# Editing a minibinder against CpcT/CpeT 2

Our target is chromophore lyase CpcT/CpeT 2 from Gloeobacter violaceus.

Target sequence: MSSHNLVTLVSWLAGDFSNREQAWDAPAFFSHIRLCMRPLPWQVFEGYGLYSEQADDYDWAHPYRIVVLNLVEQPDGIIECRNYALKDTAPYLGAAREAERARLHRLTPEQLEPLPGCTFLFKREGSLFRGRVRPGKGCRVFRKGRDTYLDGEATVSADYYKSIDRGRDLESDEQVWGSVSGPFHFTKQVDFAPEVLALARP

Starting binder: SRPRNPGRSPFTNEIIDILEDEIRFLFRIKRALEEFLDNSPSNTEESKIAEEIVKLIRIEIRDLEKIIDKLMQ

Backbone model:
Amino acid sequence: MSSHNLVTLVSWLAGDFSNREQAWDAPAFFSHIRLCMRPLPWQVFEGYGLYSEQADDYDWAHPYRIVVLNLVEQPDGIIECRNYALKDTAPYLGAAREAERARLHRLTPEQLEPLPGCTFLFKREGSLFRGRVRPGKGCRVFRKGRDTYLDGEATVSADYYKSIDRGRDLESDEQVWGSVSGPFHFTKQVDFAPEVLALARP
Amino acid sequence: SRPRNPGRSPFTNEIIDILEDEIRFLFRIKRALEEFLDNSPSNTEESKIAEEIVKLIRIEIRDLEKIIDKLMQ
């Protein structure tokens, strides 16, 4: 049996999200973004998984960021959000929004490459979860001609998902890329929590 | 594409189509500028101009989105 906190976090993340209100109020600072996190079949990880696509609202068919997530609660109560890349994204573009999840039902672990340095560590803090990339500077991104690491943070509640990514120079820790305007503020447009609750049990 | 309201006039639907095409065009420009920015040194004059154009495109897309939203009501 999964813990209450694990199921709650996965259920809150399971959605098709938009920052439309933020983008409409402050278009100088925020593009209108969609983030769809769709529950995966239990069998992919023998546990909770999410297929995540991030795209501009006007380009849903061509997500610019795809990640596969496995959420696992540790004995100390920290929930690891383990990141995986798809070895080949082309067959899966747009799969997060398919009504029947047909392509996601065919996803196998052999198609995934683990990104262990990019794991987010989530902790329950009252009515929300707060997550940060694990320490150690292991989430490496070469960008703008520099070796950088991701310094990412997320806040997850029943009502919203906030994220902020900062890319820092590996040696100096100075920010090289990422947010200068504050976190994206996402709200659910479609709720996929029922698909989390329907997942098979051991 | 957004679903058509069957009670909306064909003229209004034509205007919505034109505005959506404008947004797609603006988005293609924005994406090209963003790709340029990703592959360029920060703080050059070209990068600053590209960033300003991206900002203006985001504002224009937001304004067009709001007009379309009103027309689809």
């Amino acid at each position: 049996m999964s813990s209450h906190n694990l199921v709650t976090l996965v259920s809150w993340l399971a959605g098709d999200f938009s920052n439309r209100e933020q983008a409409w109020d402050a278009p100088a600072f925020f593009s209108h973004i969609r983030l769809c996190m769709r529950p995966l079949p239990w069998q992919v990880f023998e546990g909770y998984g999410l297929y995540s696509e991030q795209a501009d609202d006007y380009d849903w068919a061509h997500p610019y960021r795809i990640v596969v997530l496995n959420l696992v609660e540790q004995p100390d109560g920290i929930i690891e959000c383990r990141n995986y890349a798809l070895k080949d994204t082309a067959p899966y573009l747009g799969a997060a929004r398919e009504a029947e999840r047909a392509r996601l039902h065919r996803l196998t672990p052999e198609q995934l490459e683990p990104l262990p340095g990019c794991t987010f560590l989530f902790k329950r803090e009252g009515s929300l979860f707060r997550g940060r990339v694990r320490p150690g500077k292991g989430c490496r991104v070469f960008r703008k001609g520099r070796d950088t690491y991701l310094d990412g943070e997320a806040t997850v509640s029943a009502d919203y998902y906030k994220s902020i990514d900062r890319g820092r120079d590996l040696e100096s820790d100075e920010q090289v890329w990422g947010s200068v305007s504050g976190p994206f503020h996402f709200t659910k447009q479609v709720d996929f929590a029922p698909e989390v609750l329907a997942l098979a049990r051991p | 594409s957004r679903p058509r309201n069957p009670g909306r006039s064909p003229f209004t639907n034509e205007i919505i189509d034109i505005l959506e095409d404008e947004i797609r065009f603006l988005f293609r420009i924005k994406r090209a500028l963003e790709e340029f920015l990703d592959n360029s040194p920060s703080n050059t004059e070209e990068s600053k101009i590209a960033e300003e154009i991206v900002k203006l495109i985001r504002i224009e897309i937001r304004d067009l989105e709001k007009i379309i939203d009103k027309l689809m009501q």

Every structure and outcome here is a computed prediction, untested by experiment.

## The contacts with target R20, K144 and Y58

We begin with S40N/D69E. Binder S40 grazes target K144, while D69, on helix 2, forms a salt bridge with target R20 and rests against target W24. Predicted affinity is about the same, so the starting design remains the parent, our best so far. E69 keeps both contacts, suggesting that either acid fits, and N40 still only grazes the lysine.

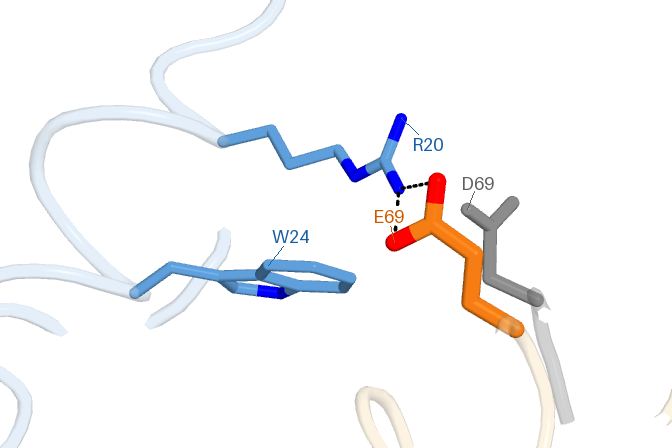
D69E beside target R20 and W24, with the old side chain gray, the new one orange and target residues blue. Only one of the repeated predictions is pictured each time, with dashes for its possible hydrogen bonds; the description keeps to bonds found in a majority of the models.

Next comes L37D/S40N/M72V. Binder L37 and S40 hardly reach target K144, and M72 has no steady partner. The calculation shows no real preference, and the parent stays. D37 gains a salt bridge to target K144, but binder E65 loses contact with target Y58, so the changes may cancel.

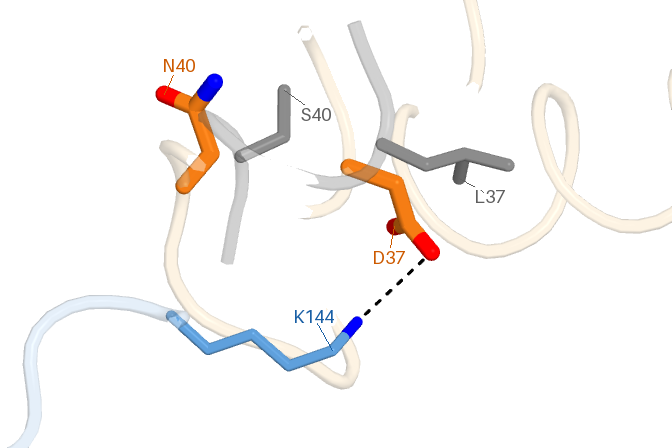
L37D/S40N beside target K144.

Now consider I23Y/F27N/R31N on helix 1. I23 leans on target Y58, F27 lies against target D56 and D59, and R31 pairs with that same D59. Predicted affinity hardly moves, and we keep the parent. Y23 hydrogen-bonds to target D57, while N27 touches target Y58 and N31 hydrogen-bonds to it. These polar contacts may compensate for those lost.

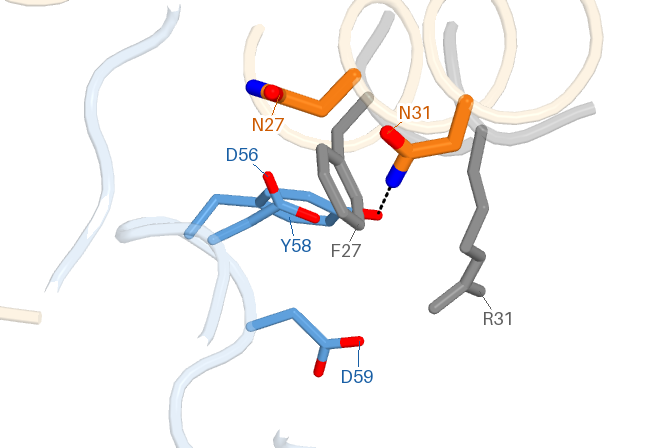
F27N/R31N with target D56, Y58 and D59.

## Helix 1 and the acidic patch around target D56

The next step is K30H/S42L/D69Q. K30 hydrogen-bonds to target S31 and pairs with target D56, S42 brushes target K144, and D69 meets target R20 and W24. Predicted affinity is far lower. L42 settles against the lysine, but H30 and Q69 lose their salt bridges, and binder R58 loses its hydrogen bonds to the target backbone. Neutralizing position 69 may be costly, though this step cannot separate the causes.

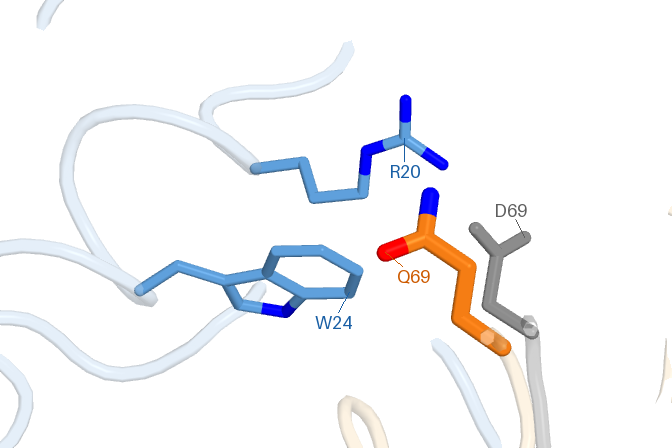
D69Q with target R20 and W24.

Still from the starting design, we try R2S/N5G/K30L. Only K30 has steady partners, target S31 and D56. The calculation favors this design, and it becomes the parent. L30 merely skims target S31, while binder E20 and R24 now contact target Y58, with R24 also hydrogen-bonding to its backbone. Closer engagement of that tyrosine may outweigh the lost salt bridges at binder positions 30 and 31, but no single replacement can take the credit.

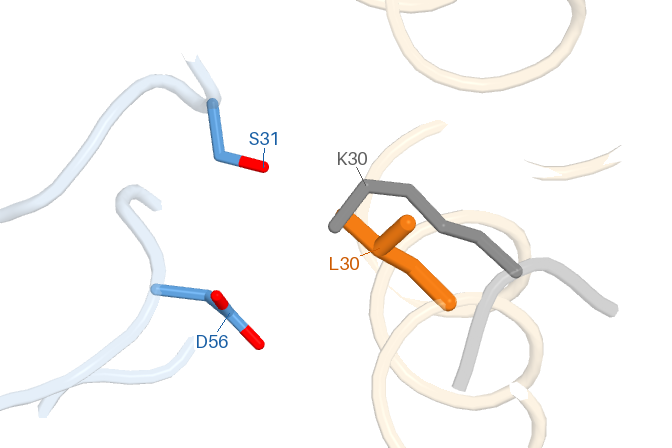
K30L with target S31 and D56.

What about S2I/R24E/F27I? S2 has no steady contact, R24 holds target Y58, and F27 now lies against target D56 and D57. Predicted affinity is essentially unchanged, so nothing carries forward. I27 fits against target D56, Y58 and D59, while E24 nearly lets go of the tyrosine. A gain at one position could be masking a loss at the other.

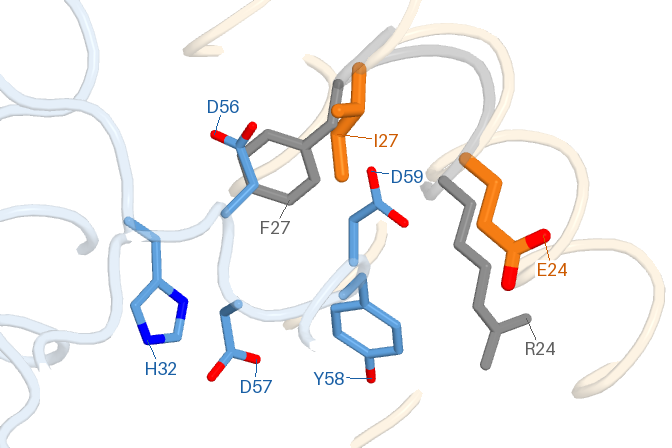
R24E/F27I with target H32, D56, D57, Y58 and D59.

Take F27E/R31F/I59M. F27 touches target D56 and D57, R31 pairs with target D56 and leans on target Y64, and I59 meets target P27. This combination is strongly disfavored by the calculation. The binder cannot be placed reliably, leaving no new contacts to interpret. Plausibly, adding an acid and removing a positive charge beside the target's aspartates creates repulsion.

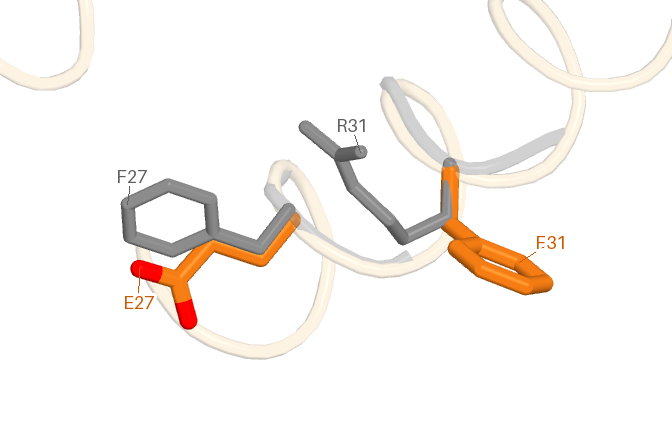
F27E/R31F, with the old binder laid onto the new pose and no target residue near enough to draw.

Now we try S2K/F27I, again starting from an unengaged S2 and an F27 against target D56 and D57. Predicted affinity is higher, giving us a new parent. I27 again contacts target D56, Y58 and D59, and binder I59 gains target A28. The smaller, branched side chain may fit better, with its benefit previously hidden by R24E. K2 has no steady contact, but position 2 also differs between those steps, so we cannot exclude it.

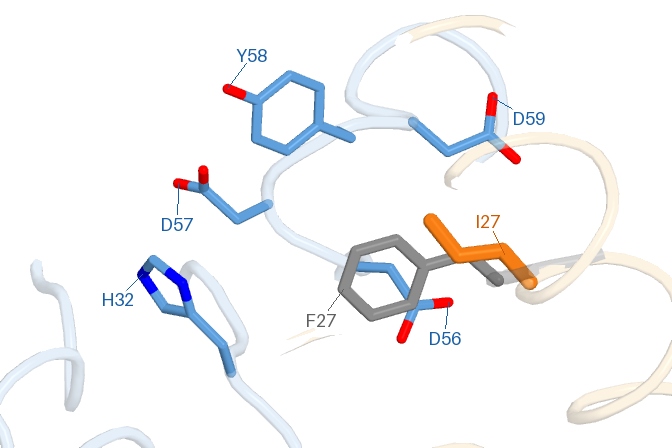
F27I with target H32, D56, D57, Y58 and D59.

## The target loops around P27 and K144

Our next replacements are R24F/R58L/I59L. R24 now just brushes target Y58. R58 lies along target P27 and hydrogen-bonds to target S31 and the A28 backbone, while I59 covers target P27 and A28. Predicted affinity comes out much lower, and no dependable binding arrangement emerges. Leucine cannot supply arginine's side-chain hydrogen bonds, which is one likely cause, though the other replacements may contribute.

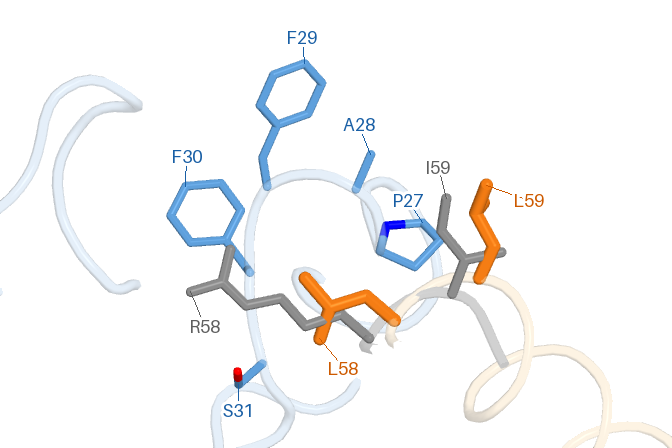
R58L/I59L with target P27, A28, F29, F30 and S31.

Then comes D38W/K55M. D38 touches target R143 and shares a backbone hydrogen bond with target K144; K55 rests on target A28. The pair is disfavored by the calculation. Yet W38 spreads across target V141, R143 and W177, and M55 keeps the alanine contact. Backbone hydrogen bonds along the target's K144 loop rearrange, but the contacts do not clearly explain the decline.

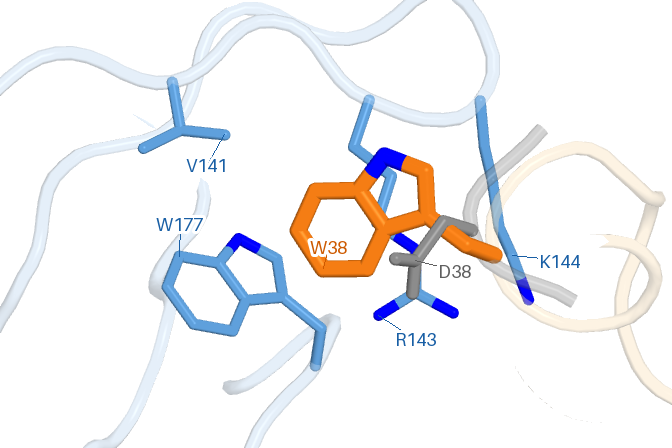
D38W with target V141, R143, K144 and W177.

## The binder's N-terminal loop and its two helices

Consider K2I/R31L. K2 has no regular partner, whereas R31 forms a salt bridge with target D56 and touches target Y64. Here predicted affinity is far lower. The binder shifts, L31 lands against target Y58 and D59, and binder E20 and I23 lose the tyrosine. The arginine's charge probably helps position helix 1 in a way leucine cannot.

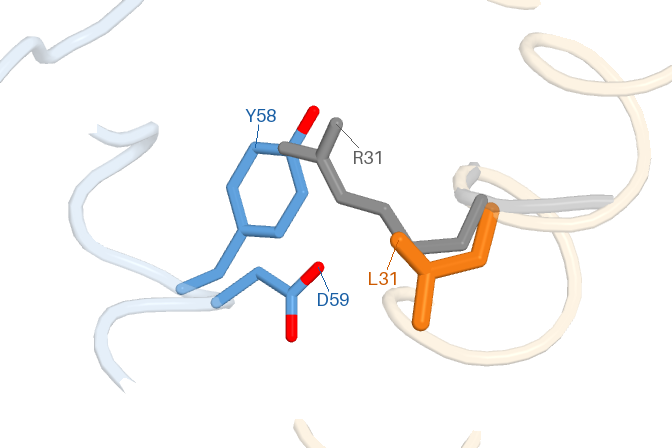
R31L with target Y58 and D59, the old binder laid onto the new pose.

With K2L/S40N/K55M, we replace the unengaged K2, the S40 that skims target K144, and the K55 beside target A28. The calculation is indifferent, and the parent stands. L2 reaches target Y58, while the other two keep their contacts. An extra contact from a presumably flexible loop seems to add little.

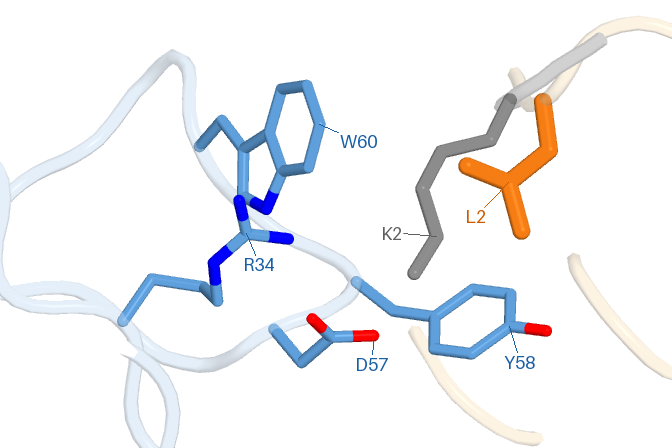
K2L with target R34, D57, Y58 and W60.

Next is L30R/L37D/K55M. L30 scarcely reaches target S31 and D56, L37 makes a backbone hydrogen bond to target K144, and K55 touches target A28. Predicted affinity is slightly higher, and all three replacements enter the parent. R30 forms a salt bridge with target D56, D37 adds one with target K144, and M55 stays on the alanine. Complementary charges probably help. L37D and K55M each appeared in neutral steps, which points toward L30R without isolating it.

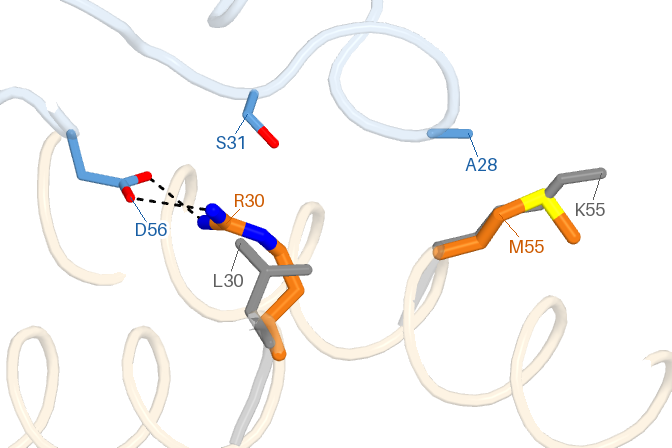
L30R/K55M with target A28, S31 and D56.

We turn to N13Q/E14D/S40N. N13 and E14 make no steady target contact, and S40 grazes target K144. Predicted affinity stays level, so we retain the parent. The new residues are equally uninvolved. Binder R31 loses its salt bridge to target D56, perhaps tolerably because binder R30 also pairs there.

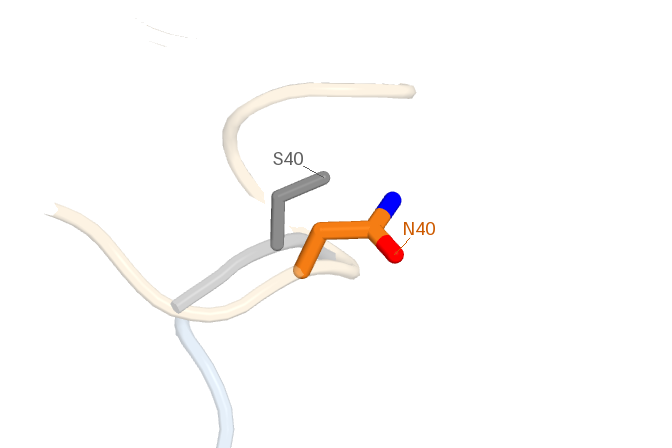
S40N, with no target residue near enough to draw.

Now take I27W/R31H/R58V. I27 contacts target D56, Y58 and D59, R31 meets target D56 and Y64, and R58 grips target P27, A28 and S31. The calculation disfavors this heavily and leaves the binder's placement uncertain. Tryptophan may crowd the interface, while removing both arginines could loosen both helices at once.

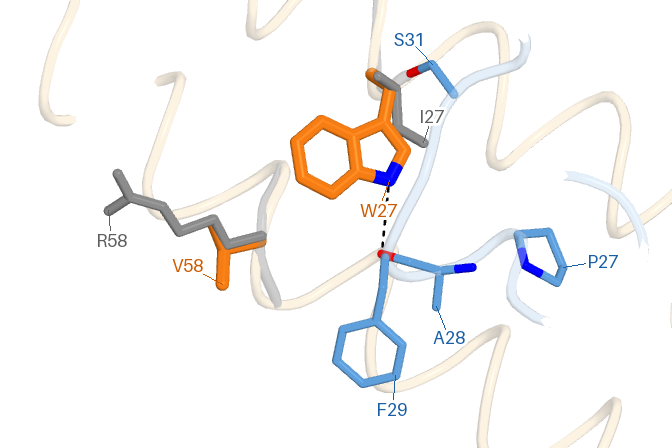
I27W/R58V with target P27, A28, F29 and S31, the old binder laid onto the new pose.

## The whole interface

The best design comes from the L30R/L37D/K55M step. Relative to the start it carries R2K/N5G/F27I/K30R/L37D/K55M, and its predicted affinity is far higher.

Final binder: SKPRGPGRSPFTNEIIDILEDEIRFLIRIRRALEEFDDNSPSNTEESKIAEEIVMLIRIEIRDLEKIIDKLMQ

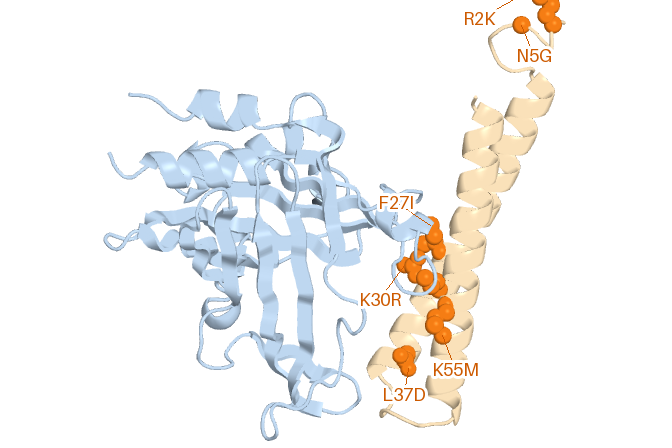
The final complex, with the target pale blue, the binder pale orange and side chains that differ from the start as orange spheres.

So what does this target want? On binder helix 1, the predictions favor a compact hydrophobic residue at 27, which joins E20, I23 and R24 around target Y58, and arginines at 30 and 31 facing target D56. Binder D37 and D38 suit the basic target pair R143 and K144.

On helix 2, the favored designs keep hydrogen-bonding R58 and hydrophobic I59 against the target's P27 loop, and an acid at 69 opposite target R20. Binder R62, E65 and K66 surround target W24, though they are never varied.

Since the replacements always come in groups, the cautions are inferences. The predictions disfavor combinations that put a hydrophobic residue at binder position 31 or 58, neutralize 69, or place tryptophan at 38, even where that larger side chain touches more of the target.